# Refining a nanobody against an ApeI dehydratase-like protein

The target is an ApeI dehydratase-like domain-containing protein from Desulfobulbaceae.

Target sequence: MTLRHTVSSLATNMVGKICIPEDSPWFNGHFPDEPIFPGIAQIELACDLIADELQVPLQLIRLSRVKFKKIVRPGEILDIRATCGNKENSYTFTIMSEGRETCSGMIILQPSTTTSQSP

Starting nanobody, numbered sequentially along the chain: QVQLVESGGGSVQAGGSLRLSCAASGVTDRIYMMGWFRQAPGKQREFVAAIFRVVPATYYADSVKGRFTITRDNAKNTMYLQMDSLKPEDTAVYYCNAEIRISSFDYQTYWGQGTQVTVSS

A model of the two together, with the target as the first chain:
């Protein structure tokens, strides 16, 4: 069965917004001299946005062209945008905060079936 | 609503090992990250380790790298912390943490009640 040949061919502009709480565990004790929200956590949030839009569990297959341009600190609001890429299961994402890009890149995600798959 | 229950704490001599578990129940399909934090008496709570749901990545505090290993069993909604080569400085109450997606626009943090780890010389 090839779900990838039907609705997923439509371009979708997936948008999300999240406030990074000042009491988030990422800021306390993780980076004690400079509290920051890690880049890999930003990537997970982008993946979560896509998974919520598609309403299926997803598995990360590949990252590429990942750029981190701005440190994210407590209380910042992240604007997350993702769009379908040119290839099946491919997405691009951009995260903005305070009018500046914090993170961007390309992700390949695969629906997680009930079959066992290891990362 | 998520409930987190830690187990596996106890006393061990320096150089020994312990394995902590954190079982999550409730709306667990929205947990995007789980982690361990610890707090020694009179000190601030500090990060120990974290593991993500979709991204196959783990994160460790510098003080535990190479000695601690975090894993998860998504089918059981349980996270584990294998602690090897324990030192007296690892003595603390260890807290399980989960961050969940309330909506596509909001996330919330949950904490367990903690489990004591004591490492004697």
């Amino acid at each position: 069965m090839t779900l990838r040949h039907t609705v997923s061919s439509l371009a979708t502009n997936m948008v999300g917004k999240i406030c990074i709480p000042e009491d988030s565990p990422w800021f306390n004790g993780h980076f004690p001299d400079e509290p920051i929200f890690p880049g890999i956590a930003q990537i997970e949030l982008a993946c979560d946005l896509i998974a919520d839009e598609l309403q299926v569990p997803l598995q990360l297959i590949r990252l590429s062209r990942v750029k981190f341009k701005k440190i994210v600190r407590p209380g910042e609001i992240l604007d997350i945008r993702a769009t379908c890429g040119n290839k099946e299961n491919s997405y691009t994402f951009t995260i903005m905060s305070e009018g500046r890009e914090t993170c961007s890149g390309m992700i390949i995600l695969q629906p997680s079936t009930t079959t066992s798959q290891s990362p | 609503q998520v409930q987190l229950v830690e187990s596996g704490g106890g006393s061990v001599q320096a150089g020994g090992s312990l394995r902590l578990s954190c079982a999550a129940s409730g709306v667990t399909d929205r947990i995007y990250m789980m982690g361990w934090f610890r707090q020694a008496p009179g000190k601030q709570r500090e990060f120990v380790a974290a593991i993500f749901r979709v991204v196959p990545a783990t994160y460790y505090a510098d003080s535990v790298k190479g000695r601690f290993t975090i894993t998860r069993d998504n089918a059981k909604n349980t996270m584990y912390l294998q602690m090897d080569s324990l030192k007296p400085e690892d003595t603390a109450v260890y807290y399980c943490n989960a961050e969940i997606r309330i909506s596509s626009f909001d996330y919330q943090t949950y904490w367990g009640q903690g489990t004591q780890v004591t490492v004697s010389s």

All structures and binding effects here are predicted by computer, not measured in a laboratory.

## Round 1: F52->V + F105->L

Q: The starting nanobody is the first reference, the design to beat. Its F52, in CDR2, lies against target W26, I40, A41 and E44, and its F105, in CDR3, against G16 and K17. What is the net effect of F52->V + F105->L?

A: A large predicted loss in binding, so the reference stays. No reliable bound structure emerges. Removing two aromatic rings probably leaves hydrophobic surface uncovered, though their separate effects are unknown.

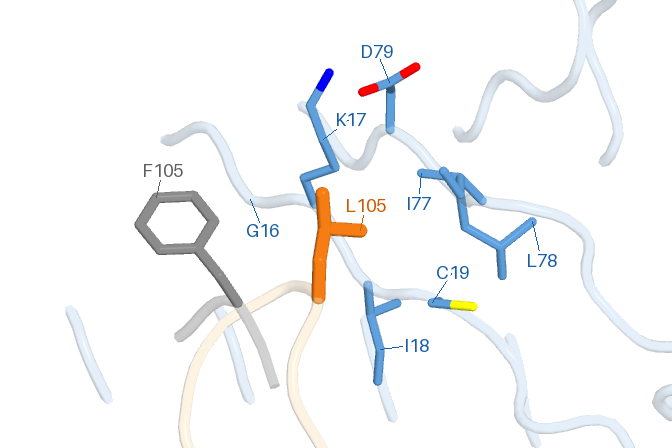
F105->L overlaid on the earlier pose near target G16, K17 and C19, with the old side chain gray, the new one orange and target residues blue. Each close-up shows one of several predicted models, with close polar atoms joined by dashes; the text goes by what most predictions agree on, which may be fewer bonds.

## Round 2: Y32->I + S104->K

Q: Binder Y32, in CDR1, rests on target L45 and D48, while S104, in CDR3, only grazes G16, K17 and D52. If Y32->I + S104->K were built, would it beat the reference?

A: Most likely, yes: predicted binding improves, and this becomes the reference. I32 sits against target E44, and K104 brushes V15 and D52. A smaller side chain may fit the helix better, or added positive charge may suit its acidic face.

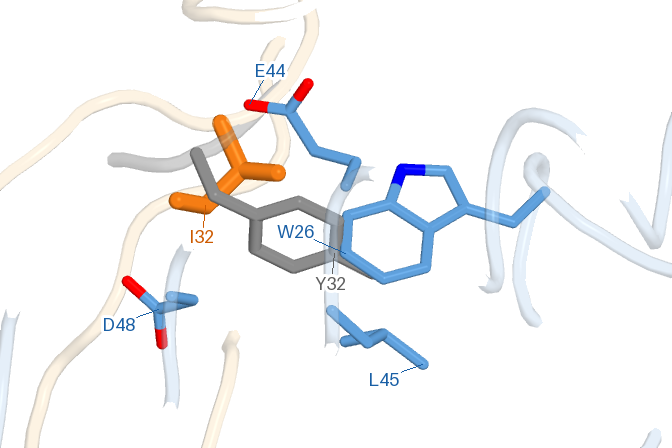
Y32->I beside target W26, E44, L45 and D48.

## Round 3: R101->N

Q: Binder R101, in CDR3, forms salt bridges with target D48 and D52. Does R101->N reduce affinity?

A: No, predicted affinity seems steady, and the reference is unchanged. N101 hydrogen-bonds to target D48. Exposed salt bridges compete with water, which may explain why a neutral hydrogen bond serves equally well.

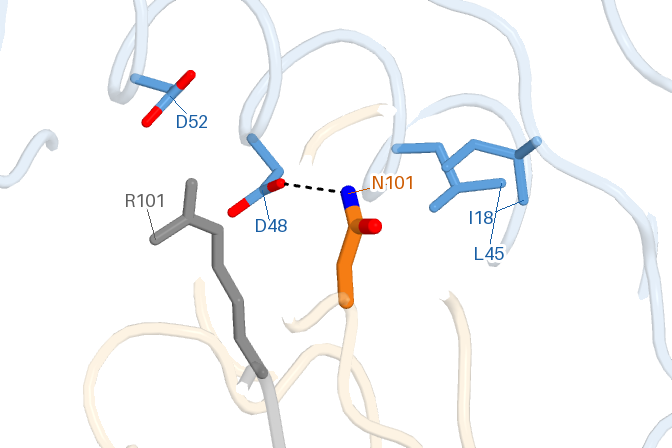
R101->N beside target I18, D48 and D52.

## Round 4: N97->E

Q: Binder N97, at the base of CDR3, makes only glancing contact with target P25. Is N97->E worth it?

A: Not for binding; no change is expected, so N97 stays. E97 reaches target P25, but binder F47 loses target P32 and binder Y59 loses I40. Proline offers the new charge no partner, so there is probably little to gain.

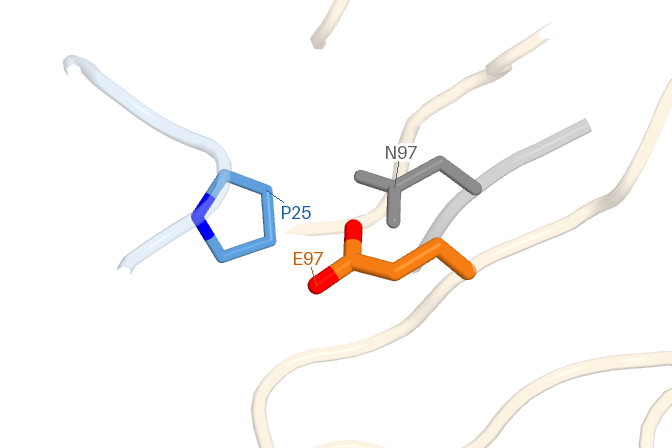
N97->E beside target P25.

## Round 5: F52->Y

Q: Binder F52 now contacts target F37, I40, A41 and E44. How does predicted affinity change with F52->Y?

A: It rises, and Y52 joins the reference. The ring stays on target I40 and A41 and gains a hydrogen bond to the backbone of W26. The pose shifts, bringing the binder's framework against target N28 and G29. The added hydroxyl probably supplies a polar anchor while preserving hydrophobic contact.

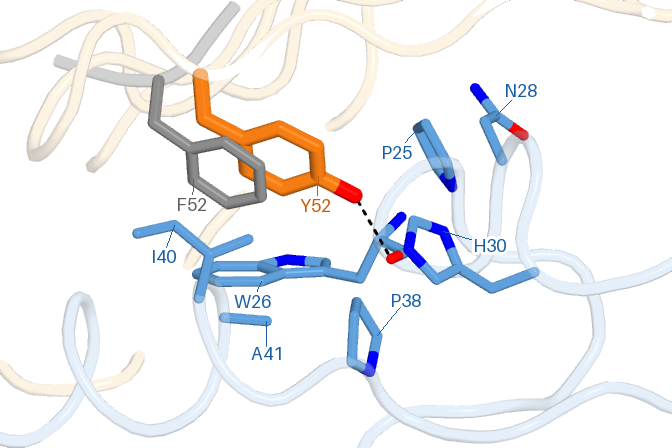
F52->Y among target W26, I40 and A41.

## Round 6: M34->Q + V54->I + Y107->L

Q: Binder M34, in CDR1, has no lasting target contact. V54, in CDR2, touches target E44, C47 and L60, with its backbone bonded to E44. Y107, in CDR3, covers I18, W26 and L45 and hydrogen-bonds to D48. Briefly, what does M34->Q + V54->I + Y107->L do to binding?

A: It improves predicted binding, and all three carry forward. In a shifted pose, I54 adds target D48, Q59 and a backbone-to-backbone hydrogen bond with L60. L107 lies on I18 and P21, and Q34 grazes W26. Isoleucine may better fill the space between helix and strand, but no replacement is tested alone.

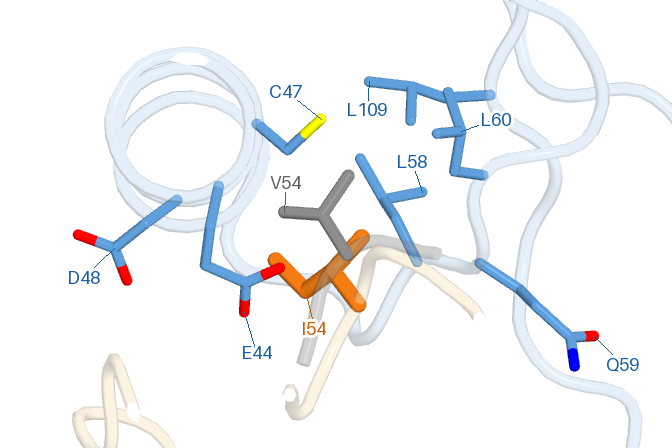
V54->I near target E44, C47, Q59 and L60, with the old binder overlaid on the new pose.

## Round 7: K104->R

Q: Binder K104 now forms a salt bridge with target E53. What is the net effect of K104->R?

A: None is predicted, so lysine stays. R104 exchanges the salt bridge for a hydrogen bond to the backbone of target V15. Both side chains are long and positive, and their polar contacts appear interchangeable.

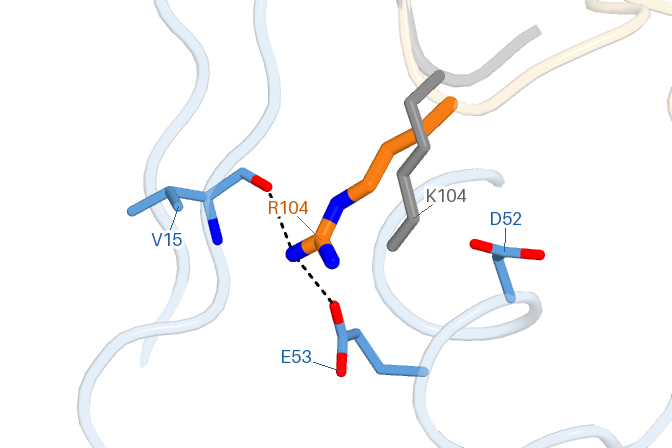
K104->R near target V15, D52 and E53.

## Round 8: F105->T

Q: Binder F105 leans on target K17 and pairs its backbone with that of C19. Would an F105->T variant beat the reference?

A: Probably not; they are predicted to be even, and F105 remains. T105 loses target K17 but keeps the hydrogen bond to C19. The backbone pairing seems to matter more than the ring, which points toward position 52 as the trouble in round 1.

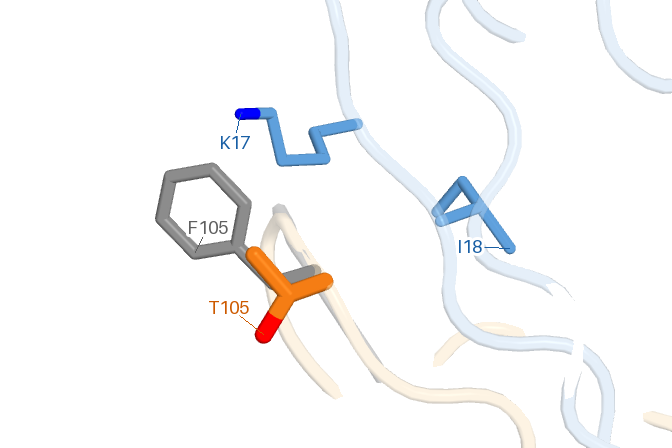
F105->T beside target K17 and I18.

## Round 9: M33->V + T109->N

Q: Binder M33, in CDR1, touches target W26, F37 and A41, and T109, in CDR3, touches P25. Does M33->V + T109->N reduce affinity?

A: No, predicted affinity increases, giving a new reference. V33 retains only target W26, N109 stays on P25, and the pose shifts. These contacts do not explain the gain, though a shorter residue at 33 might let the binder settle differently.

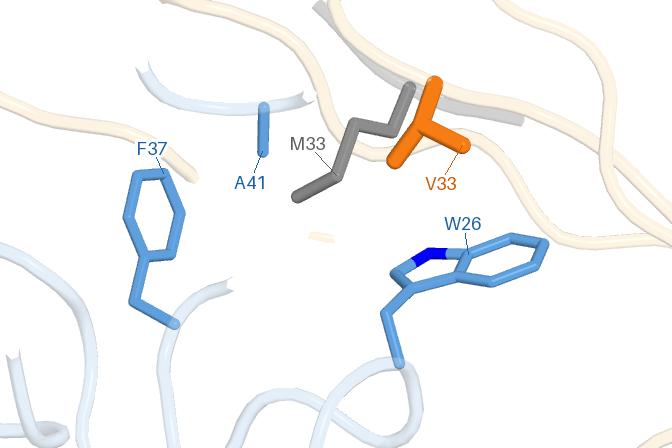
M33->V near target W26, F37 and A41.

## Round 10: G35->H + F105->W + L107->D

Q: Binder G35, in CDR1, skims target W26. F105 contacts K17 and the C19 backbone, and L107 covers I18 and P21. Is G35->H + F105->W + L107->D worth it?

A: Probably not; binding is predicted to fall sharply, and the reference stands. H35 meets target P25, W105 loses the C19 hydrogen bond, and D107 keeps only I18. The pose shifts, and binder F37 and F47 leave target W26. A charge against a hydrophobic patch is a plausible cause, as is added bulk at 35 or 105.

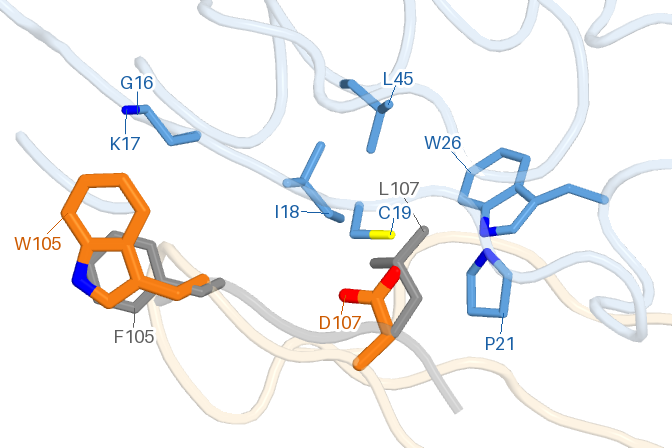
L107->D and F105->W near target K17, I18, C19 and P21.

## Round 11: V33->R + A57->I + R101->I

Q: Binder V33 rests on target W26, and A57, in CDR2, just reaches I40. R101 touches I18 and forms salt bridges with D48 and D52. How does predicted affinity change with V33->R + A57->I + R101->I?

A: It holds steady, so none is kept. R33 stays on target W26, I57 lies against I40, and I101 retains only I18. Binder R30 takes over both salt bridges, which may offset the loss of R101.

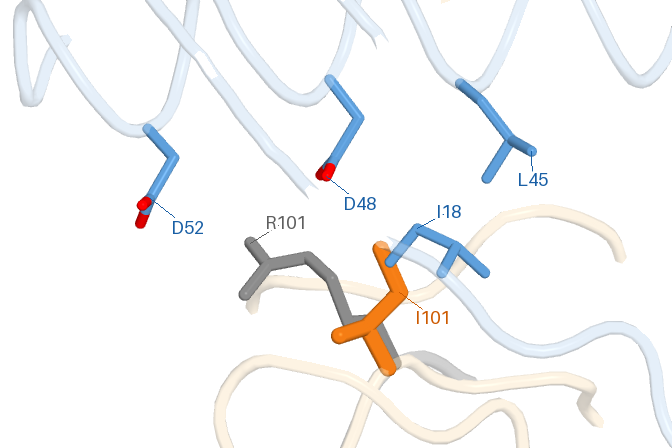
R101->I near target I18, D48 and D52.

## Round 12: Q34->Y + R53->N + I54->Y

Q: Binder Q34 grazes target W26. R53, in CDR2, forms a salt bridge with D48, and both it and I54 bond to E44 through their backbones. I54 also spans C47, D48, Q59 and L60, pairing with the L60 backbone. Briefly, what does Q34->Y + R53->N + I54->Y do to binding?

A: It severely impairs predicted binding, and the reference remains. The model finds no dependable pose. Tyrosine may be too large for the space at 54, and N53 cannot form the salt bridge, but Y34 could also contribute.

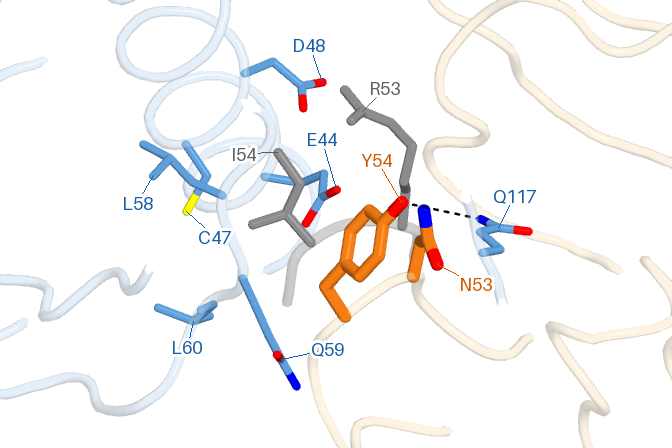
I54->Y and R53->N near target E44, C47, D48 and L60.

## Round 13: P56->G + R101->N

Q: Binder P56, in CDR2, touches target L60, while R101 still contacts I18 and pairs with D48 and D52. What is the net effect of P56->G + R101->N?

A: A predicted gain in binding, and both enter the reference. G56 has no lasting contact, N101 hydrogen-bonds to target D48, and binder R30 picks up D48 and D52. R101->N alone made no difference in round 3, so glycine may help by relaxing the loop. The surrounding design has since changed, however, leaving the credit uncertain.

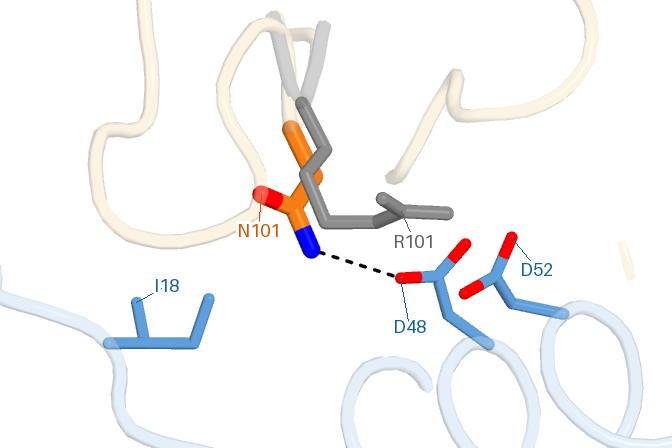
R101->N near target I18, D48 and D52.

## Round 14: Y52->L + V55->D

Q: Binder Y52 covers target I40, A41 and E44. V55, also in CDR2, nestles among I40, I43, E44 and L60, with its backbone bonded to E44. Would Y52->L + V55->D beat the reference?

A: Probably not; it is predicted to fall far short and is dropped. No credible complex forms in the model. D55 would put a negative charge in a largely hydrophobic site beside acidic target E44. Position 52 also loses its ring, as in round 1, and either change could be responsible.

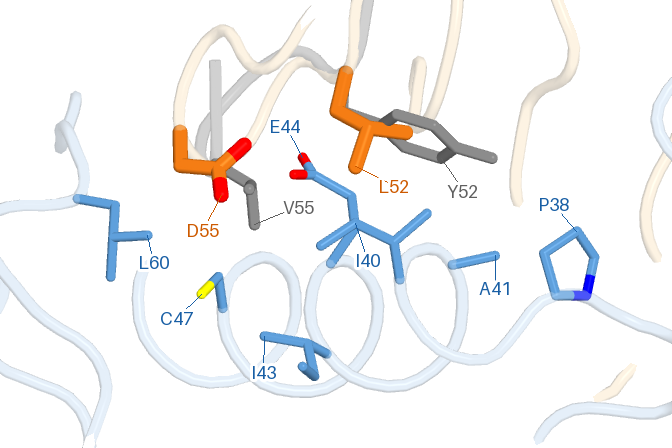
V55->D and Y52->L overlaid on the earlier pose near target I40, I43, E44 and L60.

## Round 15: I32->V + Y52->W + N101->Y

Q: Binder I32 contacts target E44, L45 and D48, Y52 covers I40, A41 and E44, and N101 hydrogen-bonds to D48. Does I32->V + Y52->W + N101->Y reduce affinity?

A: Yes, predicted affinity drops steeply, so the reference holds. V32 keeps only target L45, W52 adds F27 and F31, and Y101 trades its hydrogen bond for contact with I18 and D52. Binder R30 loses its salt bridge with D48. The larger rings may disturb the fit along the helix despite reaching new residues.

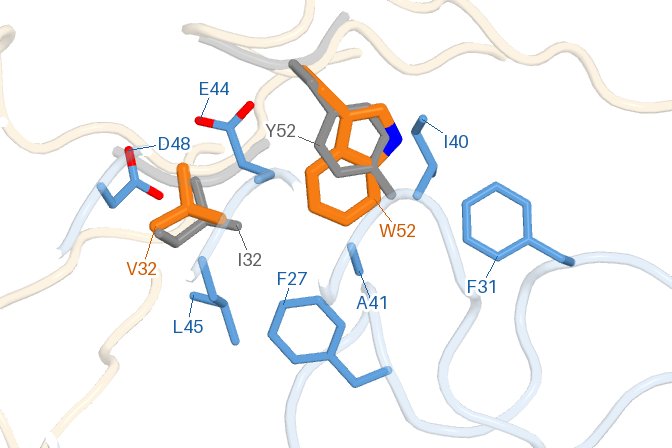
Y52->W and I32->V near target F27, F31, I40, E44 and L45.

## Round 16: R30->G + I32->L + K104->R

Q: Binder R30, in CDR1, forms salt bridges with target D48 and D52. I32 lies on E44, L45 and D48, and K104 now pairs with D52. Is R30->G + I32->L + K104->R worth it?

A: Not for binding; no change is expected, and the reference stays. L32 and R104 preserve their predecessors' contacts, while G30 merely brushes target D48. The R30 salt bridges seem dispensable, perhaps because binder residues 53 and 104 still serve those acids.

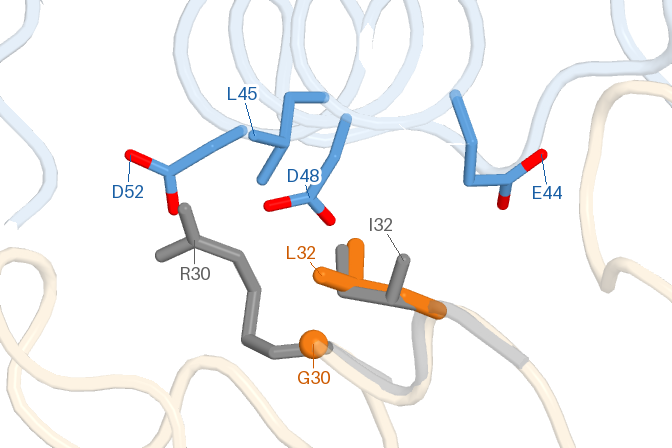
I32->L and R30->G near target E44, L45, D48 and D52.

## Round 17: I32->L + V55->T + F105->T

Q: Binder I32 touches target E44, L45 and D48, and V55 touches I40, I43, E44 and L60. F105 now covers K17, I18, C19 and I77, keeping its backbone bond to C19. How does predicted affinity change with I32->L + V55->T + F105->T?

A: It stays level, so nothing is adopted. L32 matches the old contacts, and T105 keeps only the backbone bond. T55 loses target I43 but adds a hydrogen bond to E44. Threonine probably fits because it is neutral and shaped like valine.

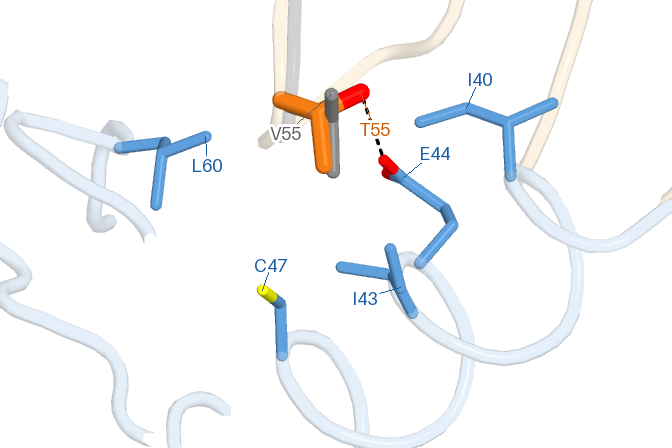
V55->T among target I40, I43, E44 and L60.

## Round 18: R53->E + K104->Y

Q: Binder R53 forms a salt bridge with target D48, and K104 forms one with D52. Briefly, what does R53->E + K104->Y do to binding?

A: It greatly impairs predicted binding, leaving the reference in place. No trustworthy pose is found. Two positive charges disappear, and E53 would face acidic target D48, so repulsion is a likely factor, although neither replacement is isolated.

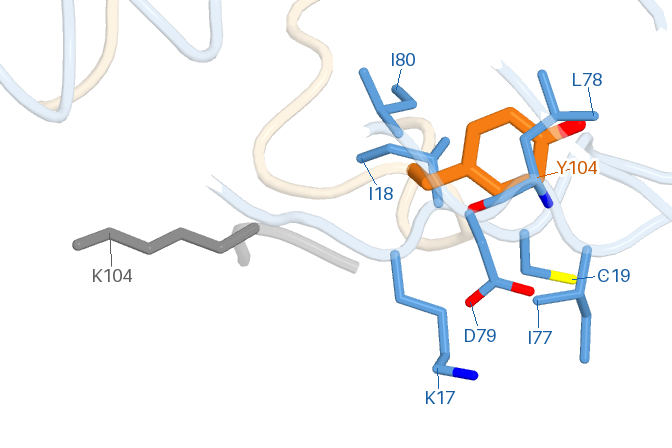
K104->Y overlaid on the earlier pose near target K17, I18, C19 and I77.

## The resulting design

The best design is the reference set in round 13. It carries Y32->I + M33->V + M34->Q + F52->Y + V54->I + P56->G + R101->N + S104->K + Y107->L + T109->N. It is predicted to bind far better than the start, with a confidently modelled interface.

Final sequence: QVQLVESGGGSVQAGGSLRLSCAASGVTDRIIVQGWFRQAPGKQREFVAAIYRIVGATYYADSVKGRFTITRDNAKNTMYLQMDSLKPEDTAVYYCNAEINISKFDLQNYWGQGTQVTVSS

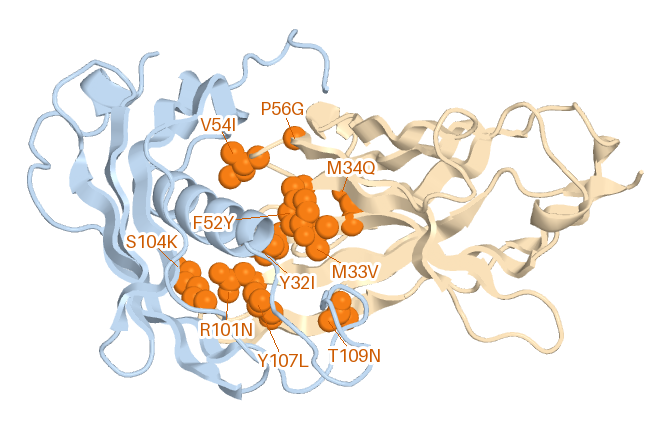
The whole final complex, with the target pale blue, the binder pale orange and side chains that differ from the start as orange spheres.

## What this target wants from a binder

The predictions favor a CDR2 fitted closely to the target helix from I40 to D48. Binder position 52 does best with tyrosine, the one replacement that improves predicted binding on its own. Isoleucine at 54 and valine or threonine at 55 sit between that helix and the strand around target L60, anchored by backbone hydrogen bonds. Isoleucine or leucine at binder 32 covers target L45.

Around target P25 and W26, the favored design offers hydrophobic contact from binder V33, F37, F47, A50 and W111, with hydrogen bonds from N97, E99 and N109. Leucine at binder 107 suits target I18 and P21, while 105 appears to need its backbone pairing with C19 more than a ring.

Acidic target D48 and D52 are best met by positive charge at binder 53 and 104; arginine at 30 or 101 seems optional. The predictions disfavor acidic residues at binder 53, 55 or 107, loss of the ring at 52, and bulky additions at 35, 52 or 54. Those warnings come from combined replacements, so each remains an inference.